The target was a DUF732 domain-containing protein from a Mycobacterium species.

Target sequence: MGRNILALTATIAAGIMLAGCGDGRDTAASSTTATTSVSPAEAIAKWGSDHFSSSLDDIGKDFTWIGGAMQGLDFTDARAACRDLDTNVNKLEAKLPTPDRVLTGHVSVVVENLREFSQRCQGLNPQTTEAQLQEMSSYRKQAETAMNEAVQMVKRAQQAS

Starting nanobody, numbered sequentially along the chain: QVQLVESGGGLVQPGGSLRLSCAASGFTVDGLDTAWFRQAPGKEREGVSWLRVFGSITTYVDSVKDRFTISRHNANNTVYLQMNMLKPEDTAIYYCAAARRGGYGFDPSAYGYWGQGTQVTVSS

Backbone model:
Amino acid sequence: MGRNILALTATIAAGIMLAGCGDGRDTAASSTTATTSVSPAEAIAKWGSDHFSSSLDDIGKDFTWIGGAMQGLDFTDARAACRDLDTNVNKLEAKLPTPDRVLTGHVSVVVENLREFSQRCQGLNPQTTEAQLQEMSSYRKQAETAMNEAVQMVKRAQQAS
Amino acid sequence: QVQLVESGGGLVQPGGSLRLSCAASGFTVDGLDTAWFRQAPGKEREGVSWLRVFGSITTYVDSVKDRFTISRHNANNTVYLQMNMLKPEDTAIYYCAAARRGGYGFDPSAYGYWGQGTQVTVSS
């Protein structure tokens, strides 16, 4: 017995269209519809404003929280911030895929590396070694590089819209 | 001890450029969000530029957008503000600030660490 084609069709259509519309009846206006459809740049920009902006804010706040906690050698607070980061990584992952394959690639690299980071930072304690901190820093740097690429794509799309 | 020390201020003609430096010690600049604020005589301190450390995300107040650039240089533990096309309205004491926890945007109360400031004067 094959897969339910209706479920696959609905998932593909919903997964491609940006959140905030929700009107599948306008398929004639949007799907036939280079004339009224969202351009690739508009799709990226809308995904950015609908989903990516809040994740950037939440993840950024978590890193500031971790930094401040580690400055004060408050490992209990640092681990709490790391658990919050894990939650926000899960929220970002749930917003994949994006409307653009390259953007999806960048955001996926962010999610993968921040998950490795958050798993390790949830174990921060006074005995954490420099080697362990360097390993975490490597995941953070890889995530930051990919995040910068994603942000640049969204900013360029917003400027082109 | 967390310390922020600004430098690079001075007197400049309209249309000129300055680069402000904020040298940090007691923390690494990749661990805390940083911002530049400014205060003109008789006015409240206002946000100028904000740098989210994660992802190097930058934000600017509209009046300086496309003229000012904030950047972070981890190797010398310094944050910079490049100021181009300066106007008399940019005359102020400029402060570097860093967030203690959960810092965001241009609310000065979100920032727990402050430099002493550097004077920028743009003379007409």
């Amino acid at each position: 017995m094959g897969r339910n084609i209706l479920a696959l069709t609905a998932t593909i259509a919903a997964g491609i269209m940006l959140a905030g519309c929700g009107d599948g009846r306008d398929t004639a206006a949007s799907s036939t519809t280079a004339t009224t459809s969202v351009s690739p740049a508009e799709a990226i920009a809308k995904w950015g404003s609908d989903h990516f902006s809040s994740s950037l804010d939440d993840i950024g706040k978590d890193f500031t929280w971790i930094g401040g906690a580690m400055q004060g050698l408050d490992f209990t607070d640092a681990r709490a911030a790391c658990r919050d980061l894990d939650t926000n990584v899960n929220k970002l992952e749930a917003k994949l895929p994006t409307p653009d394959r390259v953007l999806t690639g960048h955001v996926s690299v962010v999610v993968e590396n921040l998950r490795e980071f958050s798993q390790r930072c949830q174990g921060l304690n006074p005995q954490t070694t420099e080697a362990q901190l360097q390993e975490m820093s490597s995941y953070r740097k890889q995530a930051e590089t990919a995040m910068n690429e994603a942000v640049q794509m969204v900013k360029r799309a917003q400027q082109a819209s | 001890q967390v310390q922020l020390v600004e430098s690079g201020g001075g007197l400049v003609q309209p249309g000129g450029s300055l680069r402000l430096s904020c040298a940090a010690s007691g923390f690494t600049v990749d661990g805390l969000d940083t911002a530049w604020f400014r205060q003109a005589p008789g006015k409240e301190r206002e946000g100028v530029s904000w740098l989210r450390v994660f992802g190097s995300i930058t934000t600017y107040v509209d009046s300086v957008k496309d003229r000012f650039t904030i950047s972070r240089h981890n190797a010398n533990n310094t944050v910079y503000l490049q100021m181009n096309m300066l106007k008399p309205e940019d005359t102020a004491i400029y402060y570097c600030a860093a967030a203690r926890r959960g810092g965001y945007g241009f609310d000065p109360s979100a920032y727990g660490y402050w430099g002493q400031g550097t004077q920028v004067t743009v003379s007409s």

Every structure you will hear about, and every verdict of better or worse, came from computation rather than measurement.

## Step 1: Positions 27 and 101

We began with F27D/R101Y. The binder's Phe27, in CDR1, grazed the target's Gln71, while Arg101, in CDR3, rested on target Trp65 and formed a salt bridge with Asp77. The predicted effect on the binder's hold: looser, so the starting design remained the incumbent. The variant could not be placed reliably. Tyrosine cannot supply that salt bridge, but trading a ring for a carboxylate at 27 may also have hurt.

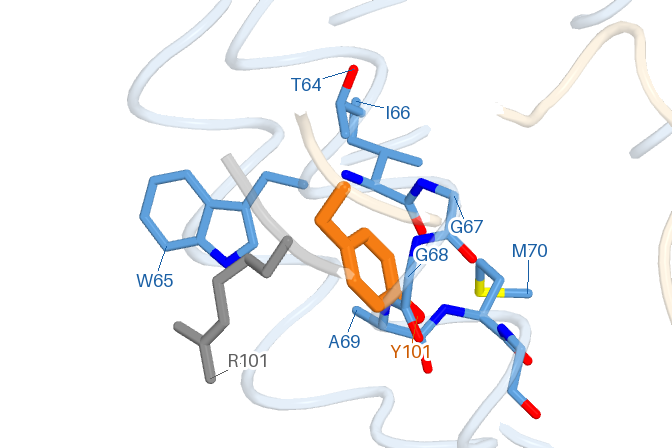
R101Y overlaid on the earlier pose near target Trp65 and Gln71, with the old side chain gray, the new one orange and target residues blue. Dashes in these pictures mark polar contacts in a single prediction; some don't hold up in repeat predictions, and the text doesn't count them.

## Step 2: Positions 54 and 102

Next came F54Y/G102N. Phe54, in CDR2, nestled among the target's helical residues Ile59, Phe63, Leu114, Ala143, Glu144 and Met147; Gly102, in CDR3, brushed target Lys61 and Thr64. This variant was one to drop, predicted to bind worse. Its position on the target was uncertain. A largely hydrophobic pocket may resent tyrosine's hydroxyl, though losing a flexible glycine could also have mattered.

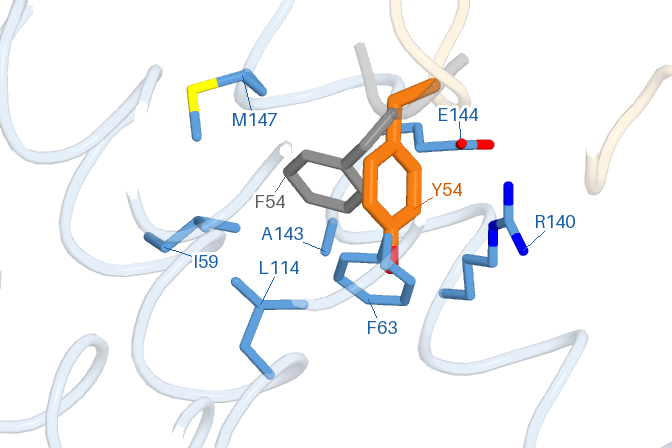
F54Y overlaid on the earlier pose, among target Ile59, Phe63, Leu114 and Met147.

## Step 3: Position 53

Now consider V53A, next door in CDR2, where valine lightly touched the target's Arg140 and Glu144. Our model estimated that this replacement boosted binding, and it became the incumbent. Ala53 made a backbone hydrogen bond to Arg140. Shedding valine's branches probably let the main chain approach the target more closely.

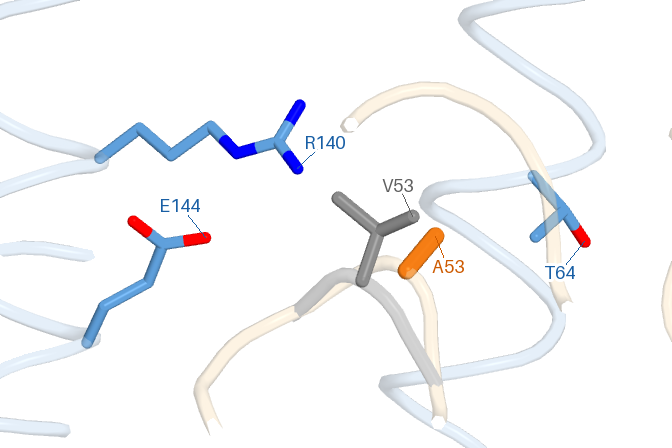
V53A beside target Thr64, Arg140 and Glu144.

## Step 4: Positions 27 and 100

We moved to F27Y/R100T. Phe27 now lay against target Gly67, Gly68 and Gln71, and Arg100, in CDR3, skimmed target Thr64, Trp65 and Gly68. Introducing the pair gave essentially no shift in predicted binding, and the incumbent stayed. Tyr27 hydrogen-bonded to the backbone of both glycines, Thr100 kept the same faint contacts, and the binder moved, bringing its Ile57 against target Leu56. Notice that new hydrogen bonds brought no net gain, perhaps because polar groups must give up water to form them.

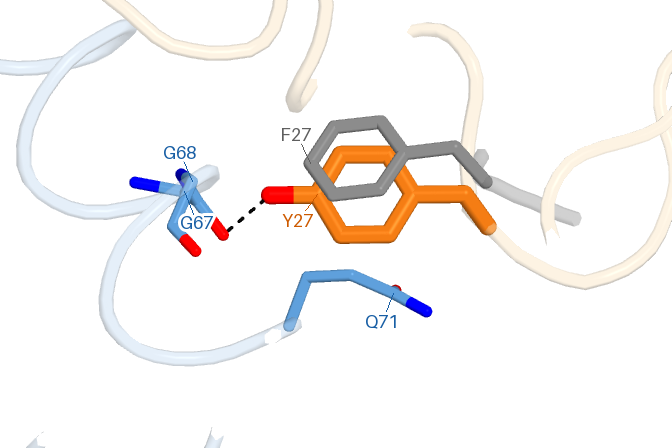
F27Y beside target Gly67, Gly68 and Gln71.

## Step 5: Positions 31 and 100

Then came G31S/R100T. Gly31, in CDR1, just reached target Thr64, and Arg100 still skimmed Thr64, Trp65 and Gly68. Following these replacements, predicted binding was enhanced, and both were carried forward. In a shifted pose, Thr100 settled against target Gly68, while Ser31 brushed Phe63, Thr64, Gly67 and Gly68. Glycines leave a helix face exposed, which plausibly suits compact partners. R100T had brought no gain alongside F27Y, so Ser31 may have mattered, but neither was tested alone.

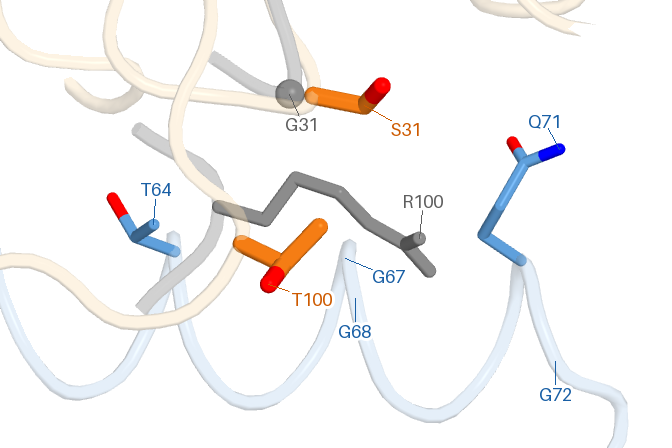
G31S/R100T along target Thr64, Gly67, Gly68 and Gln71.

## Step 6: Positions 106 and 107

The change here was F106M/D107F, at CDR3 positions with no consistent target contact. The predicted hold became much looser, and the incumbent stood. No dependable pose emerged, and the old contacts offered no explanation. Possibly these residues supported the shape of the loop.

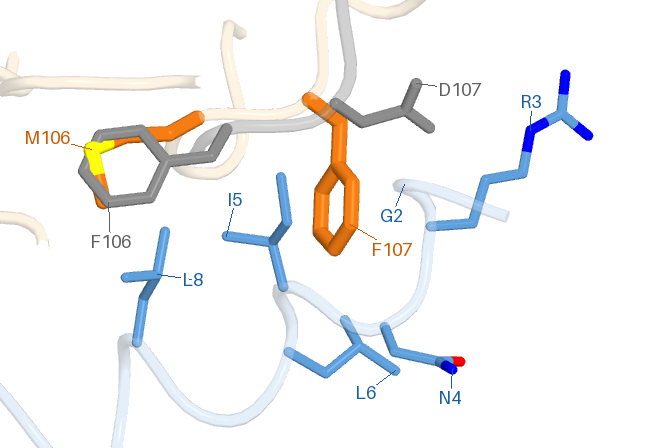
F106M/D107F overlaid on the earlier pose, with target Arg3, Ile5, Leu6 and Leu8.

## Step 7: Positions 27 and 103

Take F27Y/G103S. Phe27 was only grazing target Gln71, and Gly103, in CDR3, was grazing target Lys61. This variant was a keeper, predicted to bind better, and became the incumbent. The pose shifted, yet Tyr27 still only grazed Gln71, and Ser103 had no lasting contact. The contacts did not account for the gain.

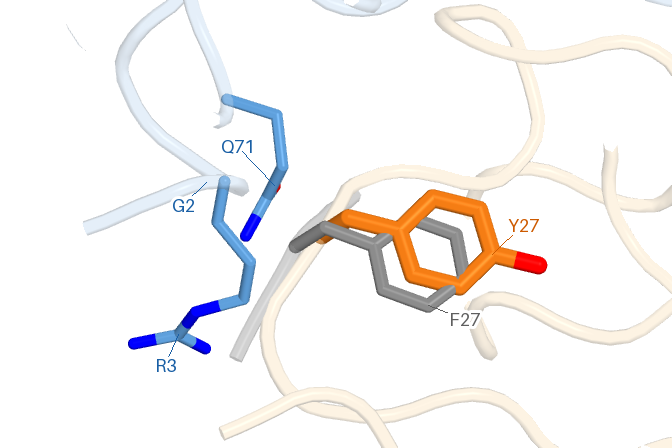
F27Y with target Gly2, Arg3 and Gln71.

## Step 8: Positions 27 and 54

With Y27N/F54I, the old tyrosine lightly touched target Gln71, and Phe54 occupied its pocket, which now included target Arg140. Our model estimated that the pair greatly diminished binding, so neither was kept. The complex was too uncertain to read. Isoleucine is hydrophobic but lacks a broad, flat ring, so it may have filled the pocket poorly; the ring at 27 disappeared too.

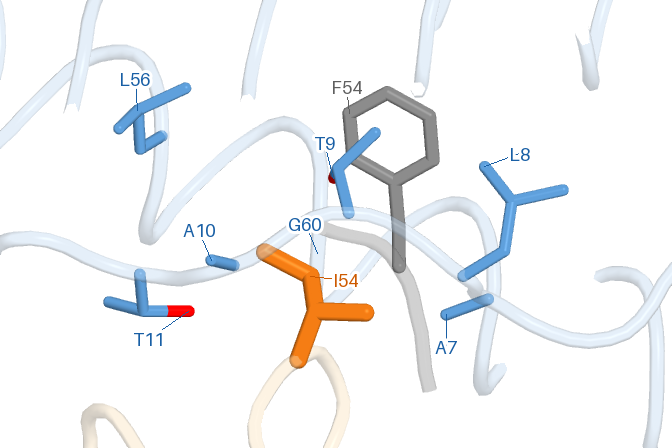
F54I with target Leu8, Thr9, Leu56 and Gly60.

## Step 9: Position 57

Next was I57V, in CDR2, where the isoleucine then leaned on target Met17. Introducing it produced no real shift in predicted binding, and isoleucine stayed. Val57 had no persistent contact, the pose moved, and binder Arg52 lost a hydrogen bond to the backbone of target Asp57. Apparently neither interaction was essential.

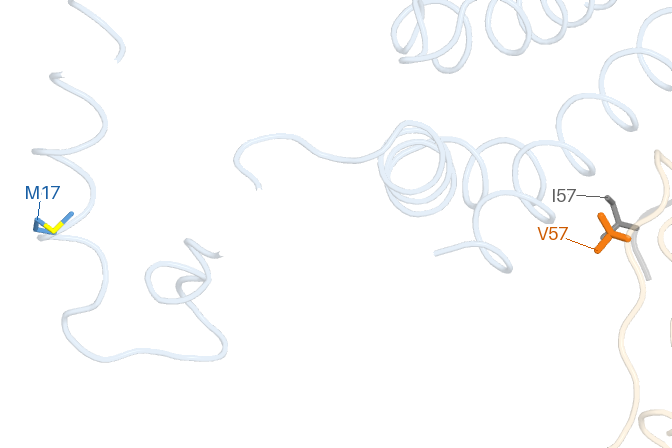
I57V with target Met17.

## Step 10: Positions 30 and 31

Back in CDR1, we had D30T/S31R. Asp30 made a backbone hydrogen bond to target Arg140, and Ser31 brushed target Phe63, Thr64, Gly67 and Gly68. Following this change, predicted binding was sharply reduced, and the incumbent held. There was no trustworthy pose. Arginine may have crowded the helix, and swapping a negative charge for a neighboring positive one could have been unwelcome near Arg140.

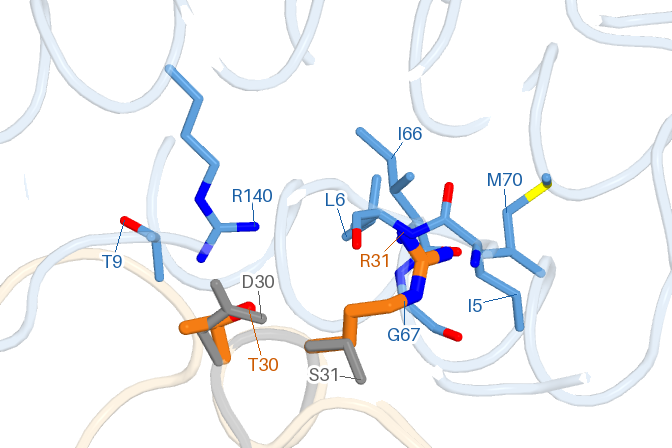
D30T/S31R overlaid on the earlier pose, near target Ile66, Gly67, Met70 and Arg140.

## Step 11: Positions 30 and 51

The change was D30E/L51I. Asp30 had its backbone bond to target Arg140, while Leu51, in CDR2, made no regular target contact. The effect on the modelled hold: looser, so both were discarded. Glu30 preserved the bond and Ile51 stayed clear of the target, although the pose shifted. Even conservative replacements carried a cost here, which the contacts left unexplained.

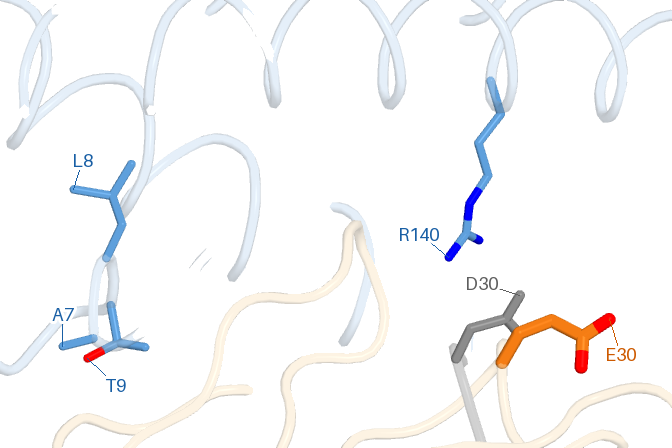
D30E with target Ala7, Leu8, Thr9 and Arg140.

## Step 12: Positions 54 and 101

Now think about F54L/R101K. Phe54 sat in its pocket beside target Phe63 and Met147, and Arg101 lay on target Trp65. This variant was one to drop, predicted to bind far worse. It found no convincing placement. Leucine kept the hydrophobicity and lysine the charge, but both lost a flat group, the ring or the guanidinium, that can lie against aromatic neighbors. Either loss might have been responsible.

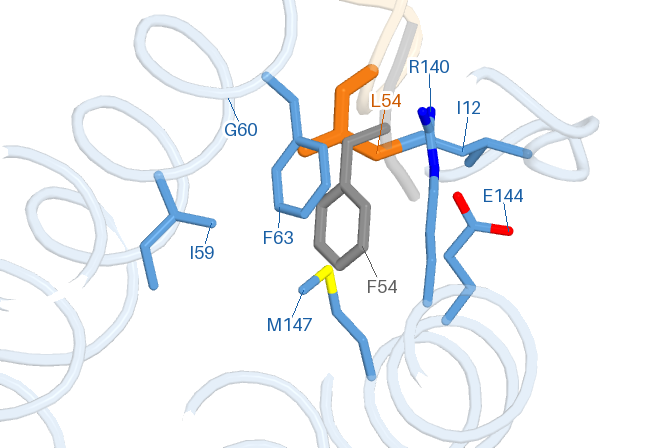
F54L among target Ile59, Phe63, Arg140, Glu144 and Met147.

## Step 13: Position 53

We returned to CDR2 with A53R, where alanine's backbone bonded to target Arg140. Our model estimated that this severely diminished binding, and alanine stayed. The binder could no longer be positioned with confidence. Since alanine had already beaten valine, space was probably tight, and arginine also brought a like charge near Arg140.

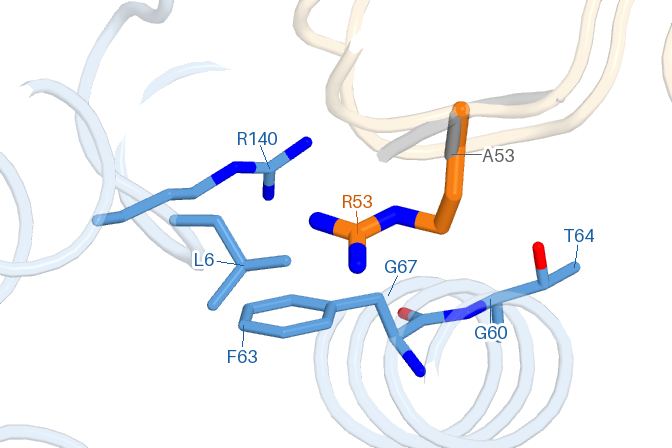
A53R overlaid on the earlier pose, near target Phe63, Thr64 and Arg140.

## Step 14: Positions 27 and 105

Then came Y27W/G105D. Tyr27 glanced off target Gln71, and Gly105, in CDR3, had no stable contact. Introducing the pair gave an improvement in predicted binding, and a new incumbent. Trp27 touched Gln71 just as lightly, Asp105 remained unengaged, and the shifted pose lost binder Arg52's bond to the backbone of target Asp57. The contacts did not explain this gain; an effect on loop shape was one possibility.

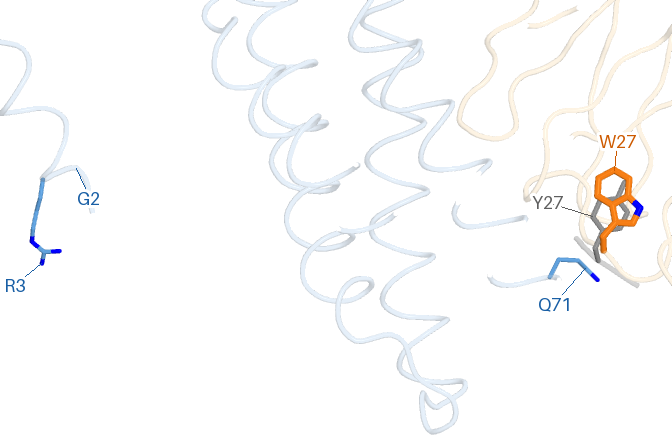
Y27W with target Gly2, Arg3 and Gln71.

## Step 15: Positions 53 and 101

Consider A53S/R101E. Ala53 had its backbone bond to target Arg140, while Arg101 lay on target Trp65 and paired with Asp77. Following these replacements, predicted binding was reduced, and the incumbent remained. In a shifted pose, Ser53 kept the backbone bond and added a hydrogen bond to target Thr64. Glu101, however, lost both partners and merely brushed Thr64. Reversing the charge opposite Asp77 was the likelier cause.

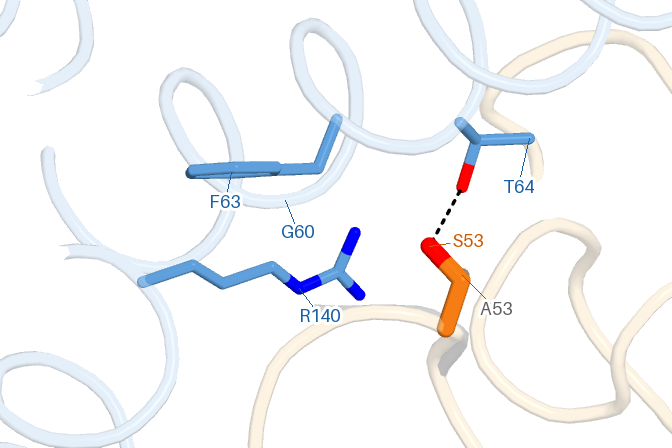
A53S near target Phe63, Thr64 and Arg140, with the old binder overlaid on the new pose.

## Step 16: Positions 27 and 31

The change was W27F/S31K. Trp27 grazed target Gln71, and Ser31 skimmed target Phe63, Thr64, Gly67 and Gly68. The predicted hold became far looser, so the incumbent stayed. No reliable complex emerged. Phe27 had coexisted with Ser31 earlier, so suspicion fell mainly on lysine, which was long and positive like the arginine tried there before.

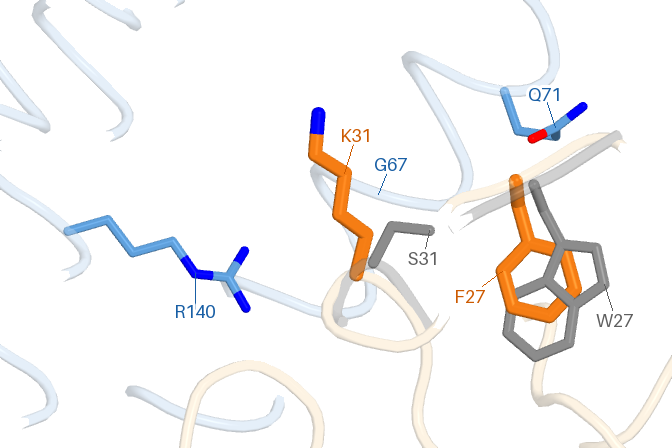
W27F/S31K overlaid on the earlier pose, near target Gly67, Gln71 and Arg140.

## What this target wanted

The best design came from step 14 and carried F27W/G31S/V53A/R100T/G103S/G105D. It had a confidently modelled interface and was predicted to bind far better than the start.

Final sequence: QVQLVESGGGLVQPGGSLRLSCAASGWTVDSLDTAWFRQAPGKEREGVSWLRAFGSITTYVDSVKDRFTISRHNANNTVYLQMNMLKPEDTAIYYCAAATRGSYDFDPSAYGYWGQGTQVTVSS

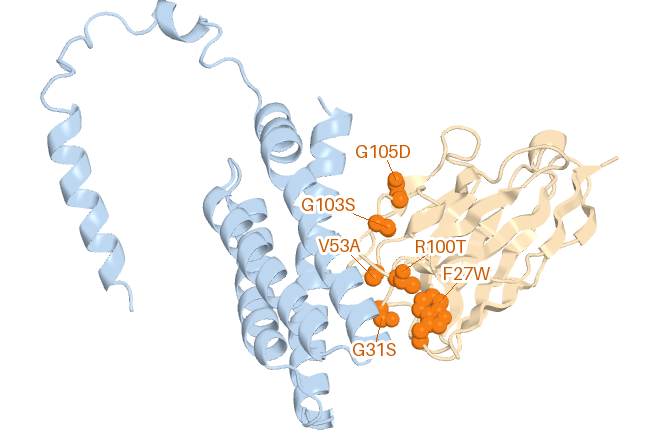
The final complex, with the target pale blue, the binder pale orange and side chains differing from the start as orange spheres.

So what did the predictions favor? They favored phenylalanine at binder position 54, in the target's pocket around Phe63, Leu114 and Met147, and arginine at 101, against target Trp65 and Asp77. Every variant replacing either fared worse, although each carried a second replacement.

They favored small side chains close to the helices: alanine at 53, the only gain isolated by a single replacement, and serine at 31 together with threonine at 100. Every improved design kept an aromatic ring at 27, ending with tryptophan alongside Ser103 and Asp105, whose separate contributions remained unknown.

A polar network completed the modelled interface. Binder Asp30 and Ala53 made backbone bonds to target Arg140, Gly26 bonded to target Gln71, and Asp33 to target Thr64. Binder Arg52 paired with target Asp57, while Gly55 and Ser56 bonded to target Glu144 and Asn148, respectively. Apart from 30 and 53, those positions were never varied.

The predictions argued against long, positive side chains at 31 or 53 and a negative charge at 101. They also counseled caution with Asp30 and with the Phe106–Asp107 pair, which seemed to matter even without steadily touching the target.